# Designing an antibody against an MbcA/ParS/Xre antitoxin

The target is an MbcA/ParS/Xre antitoxin family protein from Pseudomonadaceae.

Target sequence: MLLALLWDKAWPSQGKPKWISTRRVRALAKAVNQSAIEIFGNQKETERWLKAPNKALGGNSPASLCKTEDGAIQVRRVLHAVKW

Starting antibody Fv, numbered sequentially along each chain: VH: EVQLVESGGGLIQPGGSLRLSCVVSGFNSDAYFLSWIRQAPGKGLEWVSVIFPGGSTSYADSVKGRFTISRDSSQNTLYLQMNSLRAEDTAVYYCARGAGPLNAWGQGTLVTVSS VL: DIQMTQSPSPLSASVGDRVTITCQASQDIGNKLNWYQQKPGKAPKLLIHDASSLQAGVPSRFSGSGSGTDFTFTISSLQPEDIATYYCQQFKNGRYTFGGGTKVEIK

Predicted complex (target, then binder):
Amino acid sequence: MLLALLWDKAWPSQGKPKWISTRRVRALAKAVNQSAIEIFGNQKETERWLKAPNKALGGNSPASLCKTEDGAIQVRRVLHAVKW
Amino acid sequence: EVQLVESGGGLIQPGGSLRLSCVVSGFNSDAYFLSWIRQAPGKGLEWVSVIFPGGSTSYADSVKGRFTISRDSSQNTLYLQMNSLRAEDTAVYYCARGAGPLNAWGQGTLVTVSS
Amino acid sequence: DIQMTQSPSPLSASVGDRVTITCQASQDIGNKLNWYQQKPGKAPKLLIHDASSLQAGVPSRFSGSGSGTDFTFTISSLQPEDIATYYCQQFKNGRYTFGGGTKVEIK
């Protein structure tokens, strides 16, 4: 763990380091998954929704959009609407 | 304005079939959880069926195998096909929206199953 | 299926009384319990979602609390317009369950 963090700090300093963005994206994706489990009531239906093409997301699956920070934020917004 | 309007209720004999409709407006029906809930005269609320945003369905044990929930996205309409009707299916049938909290309801349609 | 047990049923109280209705789930449902009011001839109305969150436009005399298996719905000062039947409800594993209902009447 510590060596991995030190290794990541050697990355170019132009803009936000990739490893910080990757960690944030992973955290957002985890939060989306947890919220979806609470809304859909089980893991199976959550995975089904995350993997299916979604019209409110321009035909992209929620899972594919959760690979970027902006995509994950967009999925979270759509998921909030789905609850209601 | 979110609105749900049920129709298709009526008097039917035991063993008969009936299809209920719920026309929705103010939202895209295929993006939401939609349920049928029924209430027998003088009795409590009983959930009947739900259709998920992805099209998966679930049913109460009392109706499984006899009732089918579906929707037509192009008409923004939810359906409940009821087969092999029994006297205990007599109820007001509501459609409702929500993935837990049901915050939008129709006014209900009465189904009476009697000889 | 998760069973939802409501009590009391029925309930008689005077205007101005504090009214308490309880709902017990047969297994842990976290805070995922909702409360509805239903008047005769009308569809149910959602009052409280996720145990304690009040819906917009619902008077502040209504409140909810609890988590896990034991939940409480309270009317702090009963008004004549609060005569109705109240239901708790949960959703888990693709199935909704309502409590049996509590009819609130004025003495």
């Amino acid at each position: 763990m510590l060596l991995a963090l030190l290794w990541d700090k050697a990355w170019p300093s132009q803009g936000k380091p990739k490893w910080i963005s990757t960690r944030r994206v992973r955290a957002l994706a985890k939060a989306v998954n947890q919220s979806a489990i609470e809304i859909f009531g089980n893991q199976k239906e959550t995975e089904r929704w995350l993997k299916a093409p979604n019209k409110a997301l321009g035909g992209n699956s929620p899972a594919s959009l959760c690979k970027t920070e902006d995509g994950a934020i967009q999925v979270r917004r759509v998921l909030h609407a789905v609850k209601w | 304005e979110v609105q749900l309007v049920e129709s298709g209720g009526g008097l039917i004999q035991p063993g008969g079939s009936l299809r209920l409709s719920c026309v929705v407006s103010g939202f895209n029906s295929d993006a939401y959880f939609l349920s049928w809930i029924r209430q027998a005269p003088g009795k409590g609320l009983e959930w009947v069926s739900v259709i998920f945003p992805g099209g998966s369905t679930s049913y109460a044990d009392s109706v499984k195998g006899r009732f089918t929930i579906s929707r037509d996205s192009s008409q923004n309409t939810l359906y409940l096909q009821m087969n092999s009707l029994r006297a205990e299916d007599t109820a007001v049938y509501y459609c409702a929206r929500g993935a837990g909290p049901l915050n939008a309801w129709g006014q209900g349609t009465l189904v009476t199953v009697s000889s | 299926d998760i069973q939802m047990t409501q009590s009391p049923s029925p309930l008689s109280a005077s205007v101005g009384d504090r009214v308490t209705i309880t709902c017990q789930a047969s297994q842990d449902i976290g805070n995922k319990l909702n409360w509805y009011q239903q008047k005769p001839g009308k569809a149910p109305k959602l009052l409280i979602h996720d145990a304690s969150s009040l819906q917009a436009g619902v008077p502040s005399r209504f409140s909810g609390s609890g988590s896990g298996t034991d939940f409480t719905f309270t009317i702090s000062s009963l008004q004549p317009e609060d005569i109705a039947t109240y239901y708790c409800q949960q959703f888990k594993n693709g199935r909704y369950t309502f409590g049996g209902g509590t009819k609130v009447e004025i003495k």

Every structure and outcome here comes from computation, with no measured affinities behind it.

## The heavy-chain loops and CDR-L1

Heavy-chain Gly54 only grazes the target's Arg48. Is predicted binding better after G54A, or not? Better, yes. Alanine packs against Arg48, so its methyl group probably fills a little space beside the long arginine side chain. This candidate becomes the parent.

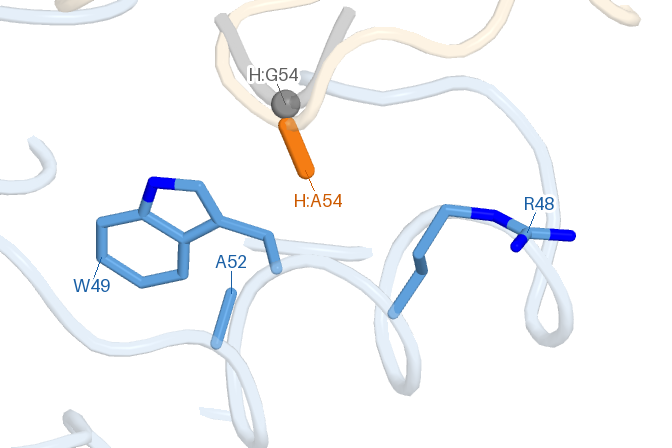
Heavy-chain G54A, with the old side chain gray, the new one orange, and the target's Arg48, Trp49 and Ala52 blue. Here and below, any dashes link polar atoms that lie close in one sampled model; the text counts only contacts that most of the models share.

The next candidate combines heavy-chain Y32V, S56W and R97L. Tyr32 rests on the target's Val82 and Trp84, Ser56 hydrogen-bonds to its Glu45 and Arg48, and Arg97 lies against its Trp84 while bonding to that residue's backbone. Does this variant weaken or strengthen the modelled association? It weakens it greatly, and no reliable pose emerges. Leucine cannot replace arginine's hydrogen bond, but any of the three mutations could be responsible.

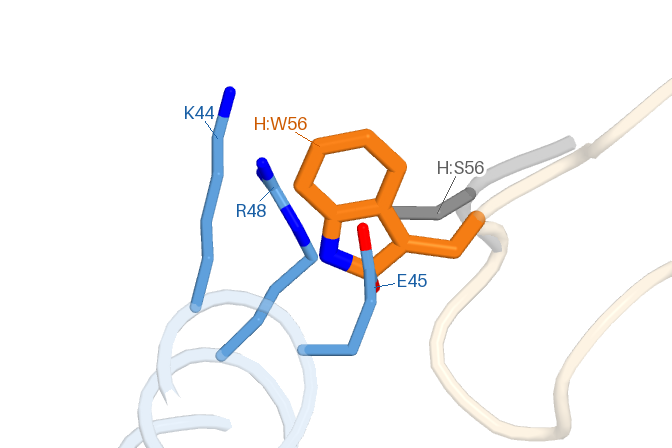
Heavy-chain S56W laid onto the parent's pose, beside the target's Lys44, Glu45 and Arg48.

Heavy-chain Ala99 packs on the target's Lys83 and shares a backbone hydrogen bond with it, heavy-chain Asn103 touches the target's Trp84, and light-chain Lys32 forms a salt bridge with the target's Glu38, though close to its like-charged Lys83. Are heavy-chain A99M and N103F plus light-chain K32Y tolerated without loss of predicted affinity? No, much is lost, and the placement is uncertain. Added bulk or the missing charge could explain it.

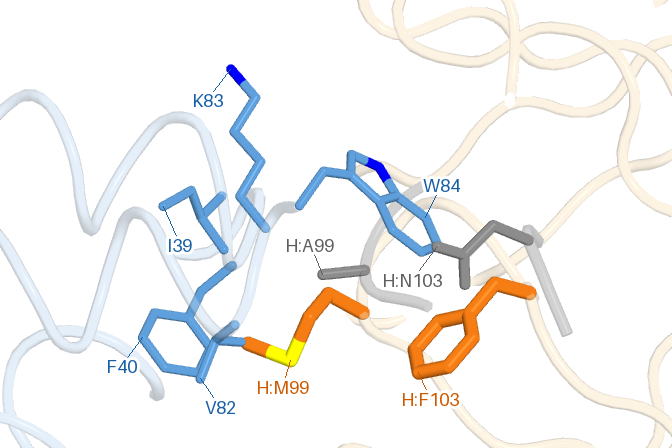
Heavy-chain A99M and N103F near the target's Val82, Lys83 and Trp84.

Do heavy-chain Y32S and S56T, which alter the ring on the target's Val82 and Trp84 and the hydroxyl bonded to its Glu45 and Arg48, weaken or strengthen predicted binding? They weaken it sharply. Thr56 keeps both hydrogen bonds and packs on Glu45, while Ser32 has no consistent contact. That points toward the lost tyrosine packing, although the pair is not separated.

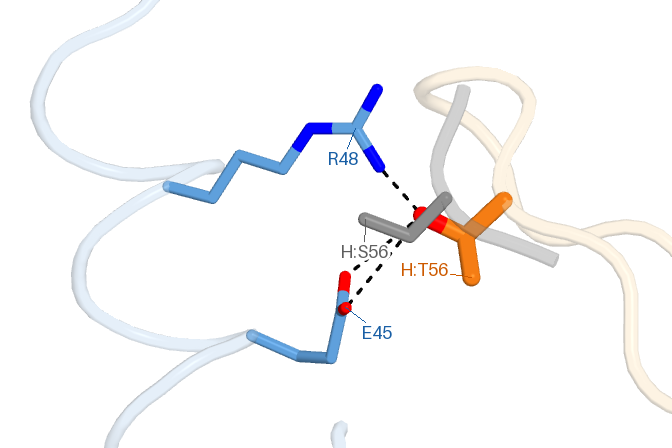
Heavy-chain S56T with the target's Glu45 and Arg48.

Heavy-chain Phe33 sits on a hydrophobic patch formed by the target's Ile39, Phe40 and Val82. With Ser56 still bonded to the target's Glu45 and Arg48, is a heavy-chain F33W and S56A variant predicted to bind worse than the parent? Yes, far worse, with no dependable pose. Tryptophan may be too large for the patch, though alanine also removes a bonding hydroxyl.

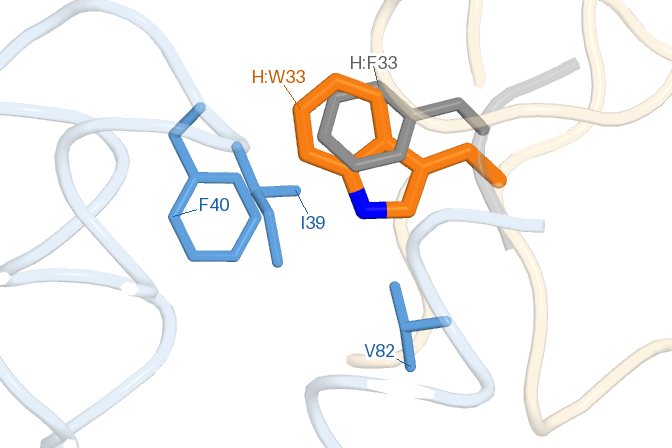
Heavy-chain F33W with the target's Ile39, Phe40 and Val82.

## CDR-H1 and the light-chain framework

Heavy-chain Asn28 just brushes the target's Lys55. Is predicted binding better after N28R, or not? Not better; it is about the same, and the parent stays. Arginine packs on Lys55 but also brings two positive charges together, so contact and repulsion may cancel.

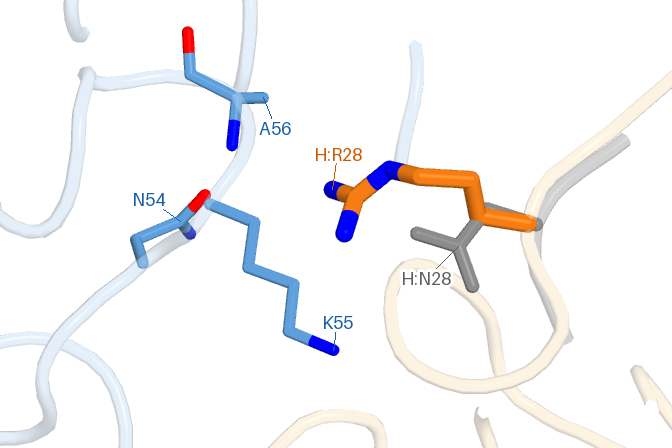
Heavy-chain N28R beside the target's Asn54, Lys55 and Ala56.

Heavy-chain Tyr32 and light-chain His49 both touch the target's Trp84, and the tyrosine also covers its Val82. Does a variant with heavy-chain Y32E and light-chain H49A weaken or strengthen the computed association? It weakens it severely.

Ala49 still reaches Trp84, but Glu32 only skims the target's Ala81 and Val82. Heavy-chain Arg97 gains hydrogen bonds to the target's backbone from Ala81 to Lys83, while heavy-chain Ala99 loses its backbone bond and Asn103 its packing. The site appears to rearrange, with the new bonds failing to make up for the lost contacts.

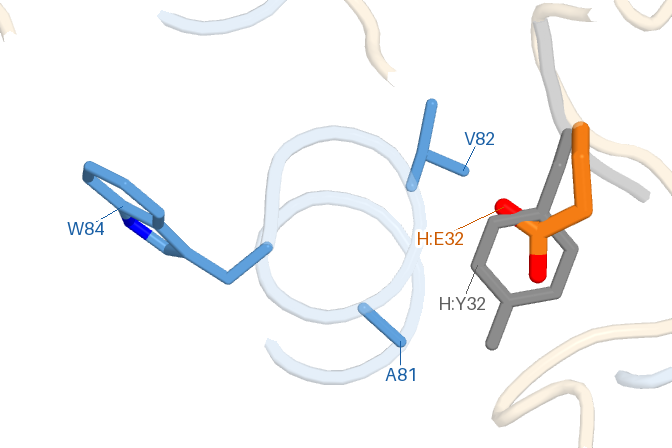
Heavy-chain Y32E with the target's Ala81, Val82 and Trp84.

Together, heavy-chain Tyr32 and Phe33 cover the target's Ile39, Phe40, Val82 and Trp84. Are Y32M and F33Y tolerated without loss of predicted affinity? No, it falls steeply, and the model finds no convincing arrangement. The substitutions look mild, but one removes a flat ring and the other may push a hydroxyl into a nonpolar patch.

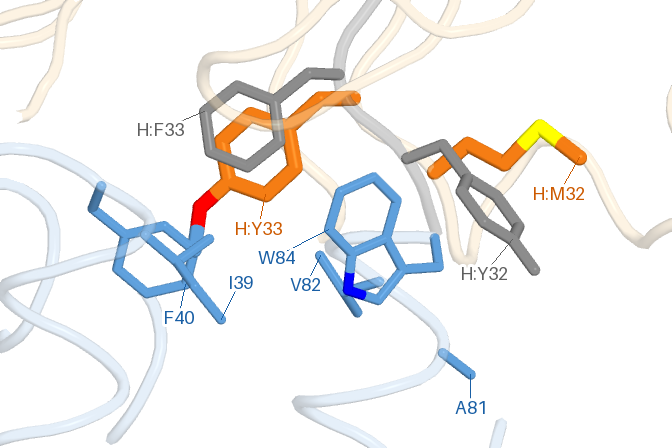
Heavy-chain Y32M and F33Y with the target's Ile39, Phe40, Val82 and Trp84.

## Around the target's Phe40 and Lys83

Heavy-chain Phe52 and Pro53 both pack on the target's Phe40, with Phe52 also touching its Glu45. Do F52S and P53F weaken or strengthen predicted binding? They weaken it greatly, leaving the pose unresolved. Moving the aromatic ring along by one residue probably cannot reproduce its packing, and losing proline may also loosen the loop.

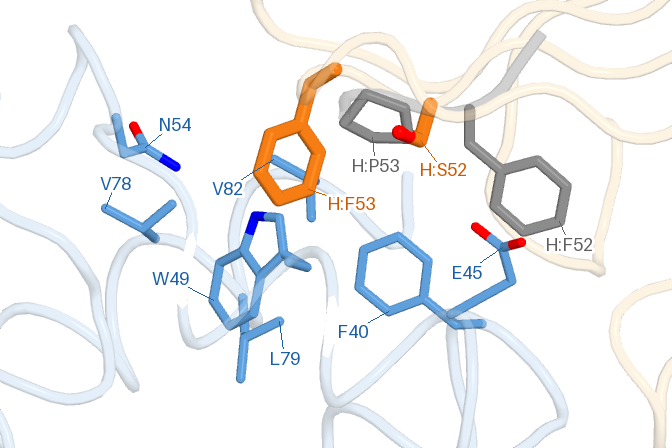
Heavy-chain F52S and P53F with target residues including Phe40, Glu45 and Trp49.

Heavy-chain Arg97 holds the target's Trp84, heavy-chain Gly98 lightly touches its Lys83 and Trp84, and light-chain Lys32 pairs with its Glu38. Is a variant with heavy-chain R97S and G98E plus light-chain K32Q expected to bind worse than the parent? Yes, much worse, and it cannot be placed with confidence. Two charged contact residues disappear and a side chain arrives where there was none, so the cause remains open.

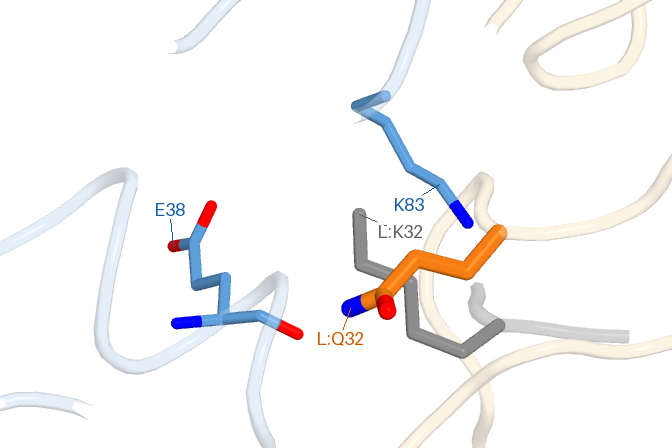
Light-chain K32Q with the target's Glu38 and Lys83.

Heavy-chain Y32R and F33L replace the ring on the target's Val82 and Trp84 and the ring on its Ile39, Phe40 and Val82. Is predicted binding better after these mutations, or not? Not better; it is essentially unchanged, so the parent stays.

Arg32 packs on the target's Ala81 and Trp84 and hydrogen-bonds to the backbone of both. Leu33 keeps only the Phe40 contact, while heavy-chain Pro53 gains one with the target's Trp49. These additions plausibly offset the lost packing. Position 32 can evidently do without an aromatic ring when its replacement makes enough contact.

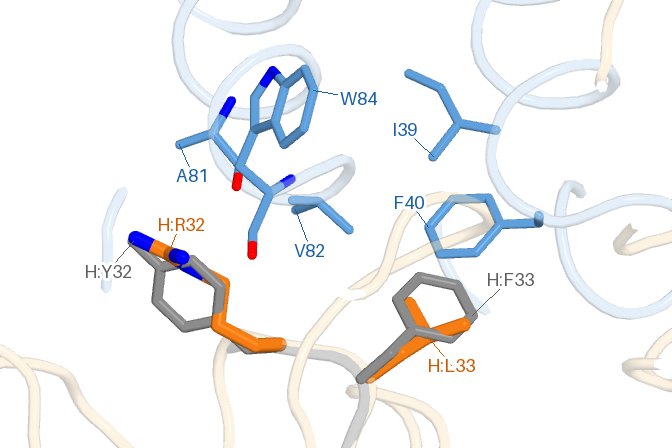
Heavy-chain Y32R and F33L with the target's Phe40, Ala81, Val82 and Trp84.

## The target's Trp84 and Lys55

Heavy-chain Gly98 makes only glancing contact with the target's Lys83 and Trp84. Does the G98L variant weaken or strengthen the modelled association? It weakens it drastically, and no trustworthy pose remains. This mutation stands alone, so the effect belongs to it. CDR-H3 may need glycine's backbone freedom, or there may be no room for a large side chain. Either would also fit the candidate containing G98E.

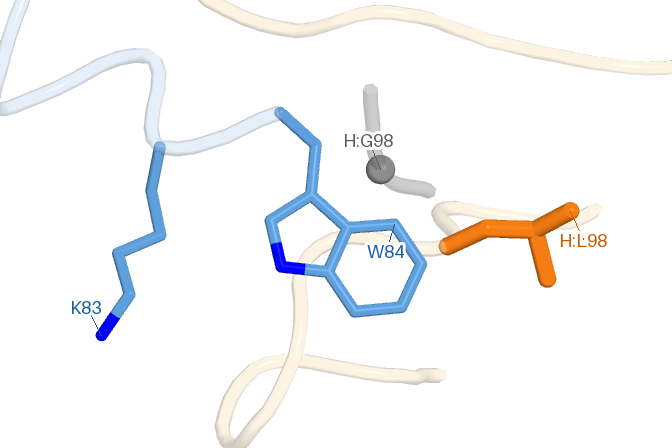
Heavy-chain G98L beside the target's Lys83 and Trp84.

Heavy-chain Asn28 sits at the edge of the target's Lys55, and heavy-chain Asn103 packs on its Trp84. Are N28D and N103A tolerated without loss of predicted affinity? Yes, and it even improves. Asp28 forms a salt bridge with Lys55, while Ala103 keeps the Trp84 contact with a smaller, nonpolar side chain. Charge pairing is an appealing explanation, but either mutation may contribute. Both enter the new parent.

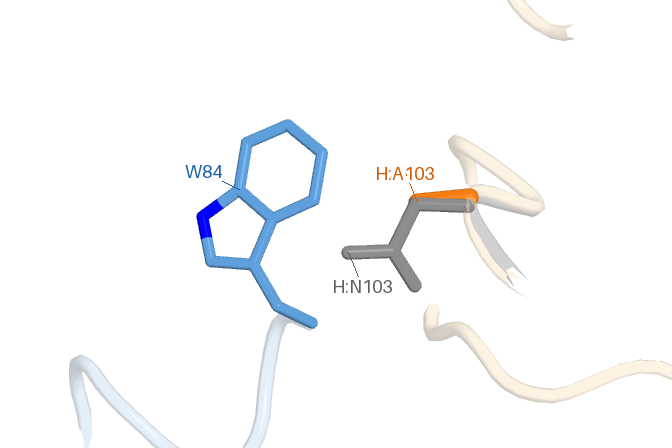
Heavy-chain N103A with the target's Trp84.

Heavy-chain Asp28 now pairs with the target's Lys55, while heavy-chain Arg97 and light-chain His49 flank its Trp84. Do heavy-chain D28Y and R97F plus light-chain H49I weaken or strengthen predicted binding? They weaken it heavily, with no credible pose. The new side chains can supply neither the salt bridge nor arginine's backbone bond. Every candidate replacing Arg97 has fared badly, though always with other mutations present.

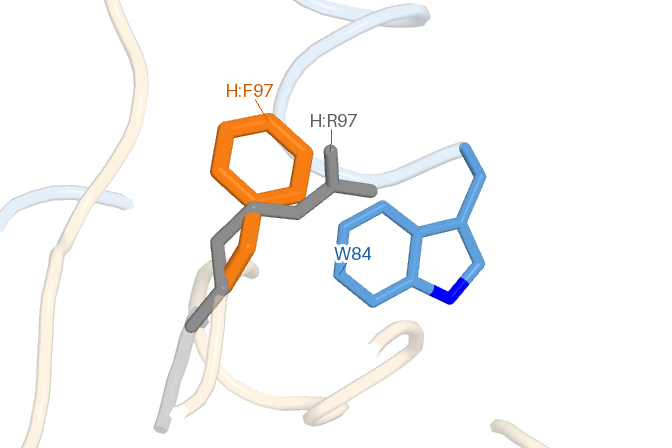
Heavy-chain R97F with the target's Trp84.

## CDR-L3 and the neighboring heavy-chain loops

Heavy-chain Ala31 is in faint contact with the target's Val82, heavy-chain Ser56 bonds to its Glu45 and Arg48, and light-chain Phe91 scarcely reaches its Ile39 and Phe40. Is a variant with heavy-chain A31L and S56G plus light-chain F91W predicted to bind worse than the parent? No, it is better, and all three mutations carry forward.

Trp91 packs on the target's Ile39 and Lys83. Gly56 bonds to Glu45 through its backbone, so the serine hydroxyl is dispensable here, and Leu31 only brushes the target's Asn54, Lys55, Ala56 and Val82. Elsewhere, heavy-chain Ala54 gains packing on the target's Trp49, light-chain Gln55 on its Trp84, and light-chain Lys32 on its Glu38. That lysine also no longer sits close to Lys83. The larger ring at 91 may fill a gap, but the gain belongs to the whole set.

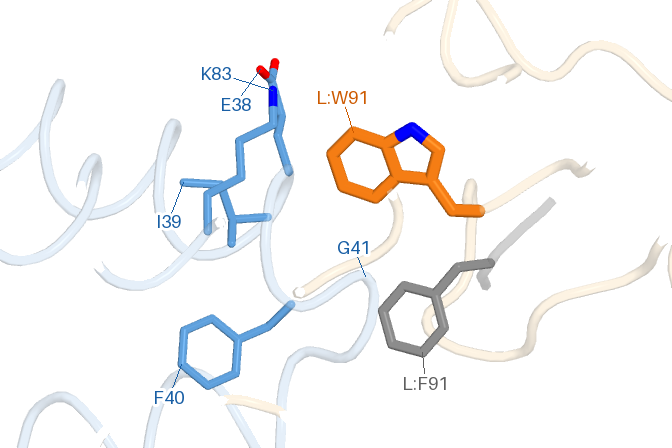
Light-chain F91W with target residues including Ile39, Phe40 and Lys83.

Heavy-chain Asp28 keeps its salt bridge to the target's Lys55, and heavy-chain Pro101 lies against the target's Lys83 and Trp84. Is predicted binding better after D28Y and P101W, or not? It is worse, and the parent stays. Tyr28 packs on Lys55 without the charge pairing, and Trp101 touches the same residues as proline. The lost salt bridge or a less constrained CDR-H3 could account for the decline.

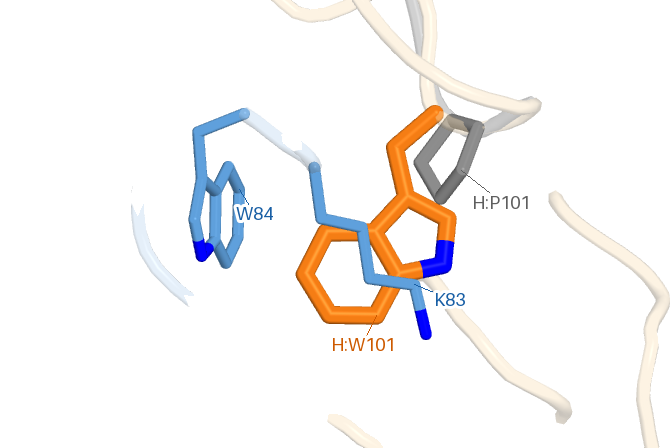
Heavy-chain P101W with the target's Lys83 and Trp84.

## What this target wants

The best design carries heavy-chain N28D, A31L, G54A, S56G and N103A with light-chain F91W. It is predicted to bind far better than the starting antibody, with a confidently modelled interface.

Final sequence: VH: EVQLVESGGGLIQPGGSLRLSCVVSGFDSDLYFLSWIRQAPGKGLEWVSVIFPAGGTSYADSVKGRFTISRDSSQNTLYLQMNSLRAEDTAVYYCARGAGPLAAWGQGTLVTVSS VL: DIQMTQSPSPLSASVGDRVTITCQASQDIGNKLNWYQQKPGKAPKLLIHDASSLQAGVPSRFSGSGSGTDFTFTISSLQPEDIATYYCQQWKNGRYTFGGGTKVEIK

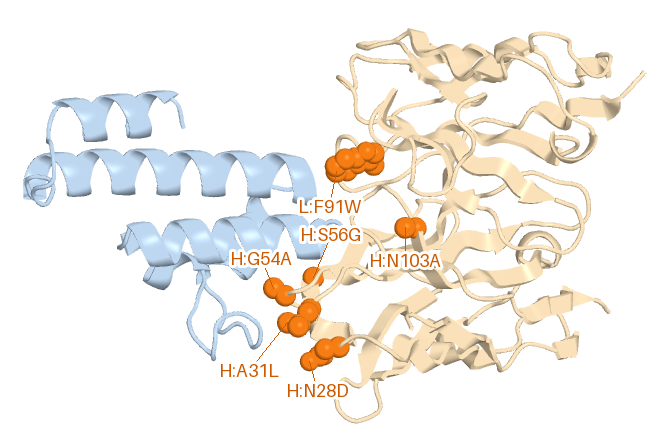
The final complex, with the target pale blue, the binder pale orange, and side chains that differ from the start as orange spheres.

The predictions favor surrounding the target's Lys83 and Trp84. Heavy-chain Arg97 and Ala99 hydrogen-bond to their backbone, and light-chain Asp50 pairs with Lys83. Packing comes from heavy-chain Tyr32, Pro101 and Ala103 and light-chain His49, Gln55 and Trp91. Heavy-chain position 32 seems to need a large side chain that reaches Trp84, either tyrosine or, alongside Leu33, arginine.

They also favor nonpolar cover for the target's Ile39, Phe40 and Val82, chiefly from heavy-chain Phe33, Phe52 and Pro53 and light-chain Trp91. Small residues at heavy-chain 54 and 56 suit the helix bearing the target's Glu45, Arg48 and Trp49, while heavy-chain Asp28 and Asp30 provide acidic partners for its Lys55.

The clearest thing to avoid is a bulky replacement for heavy-chain Gly98. With less certainty, because the mutations came in groups, the predictions also argue against removing heavy-chain Arg97 or light-chain Lys32, enlarging heavy-chain Phe33, putting a small or acidic residue at heavy-chain 32, and disturbing the heavy-chain Phe52 and Pro53 pair.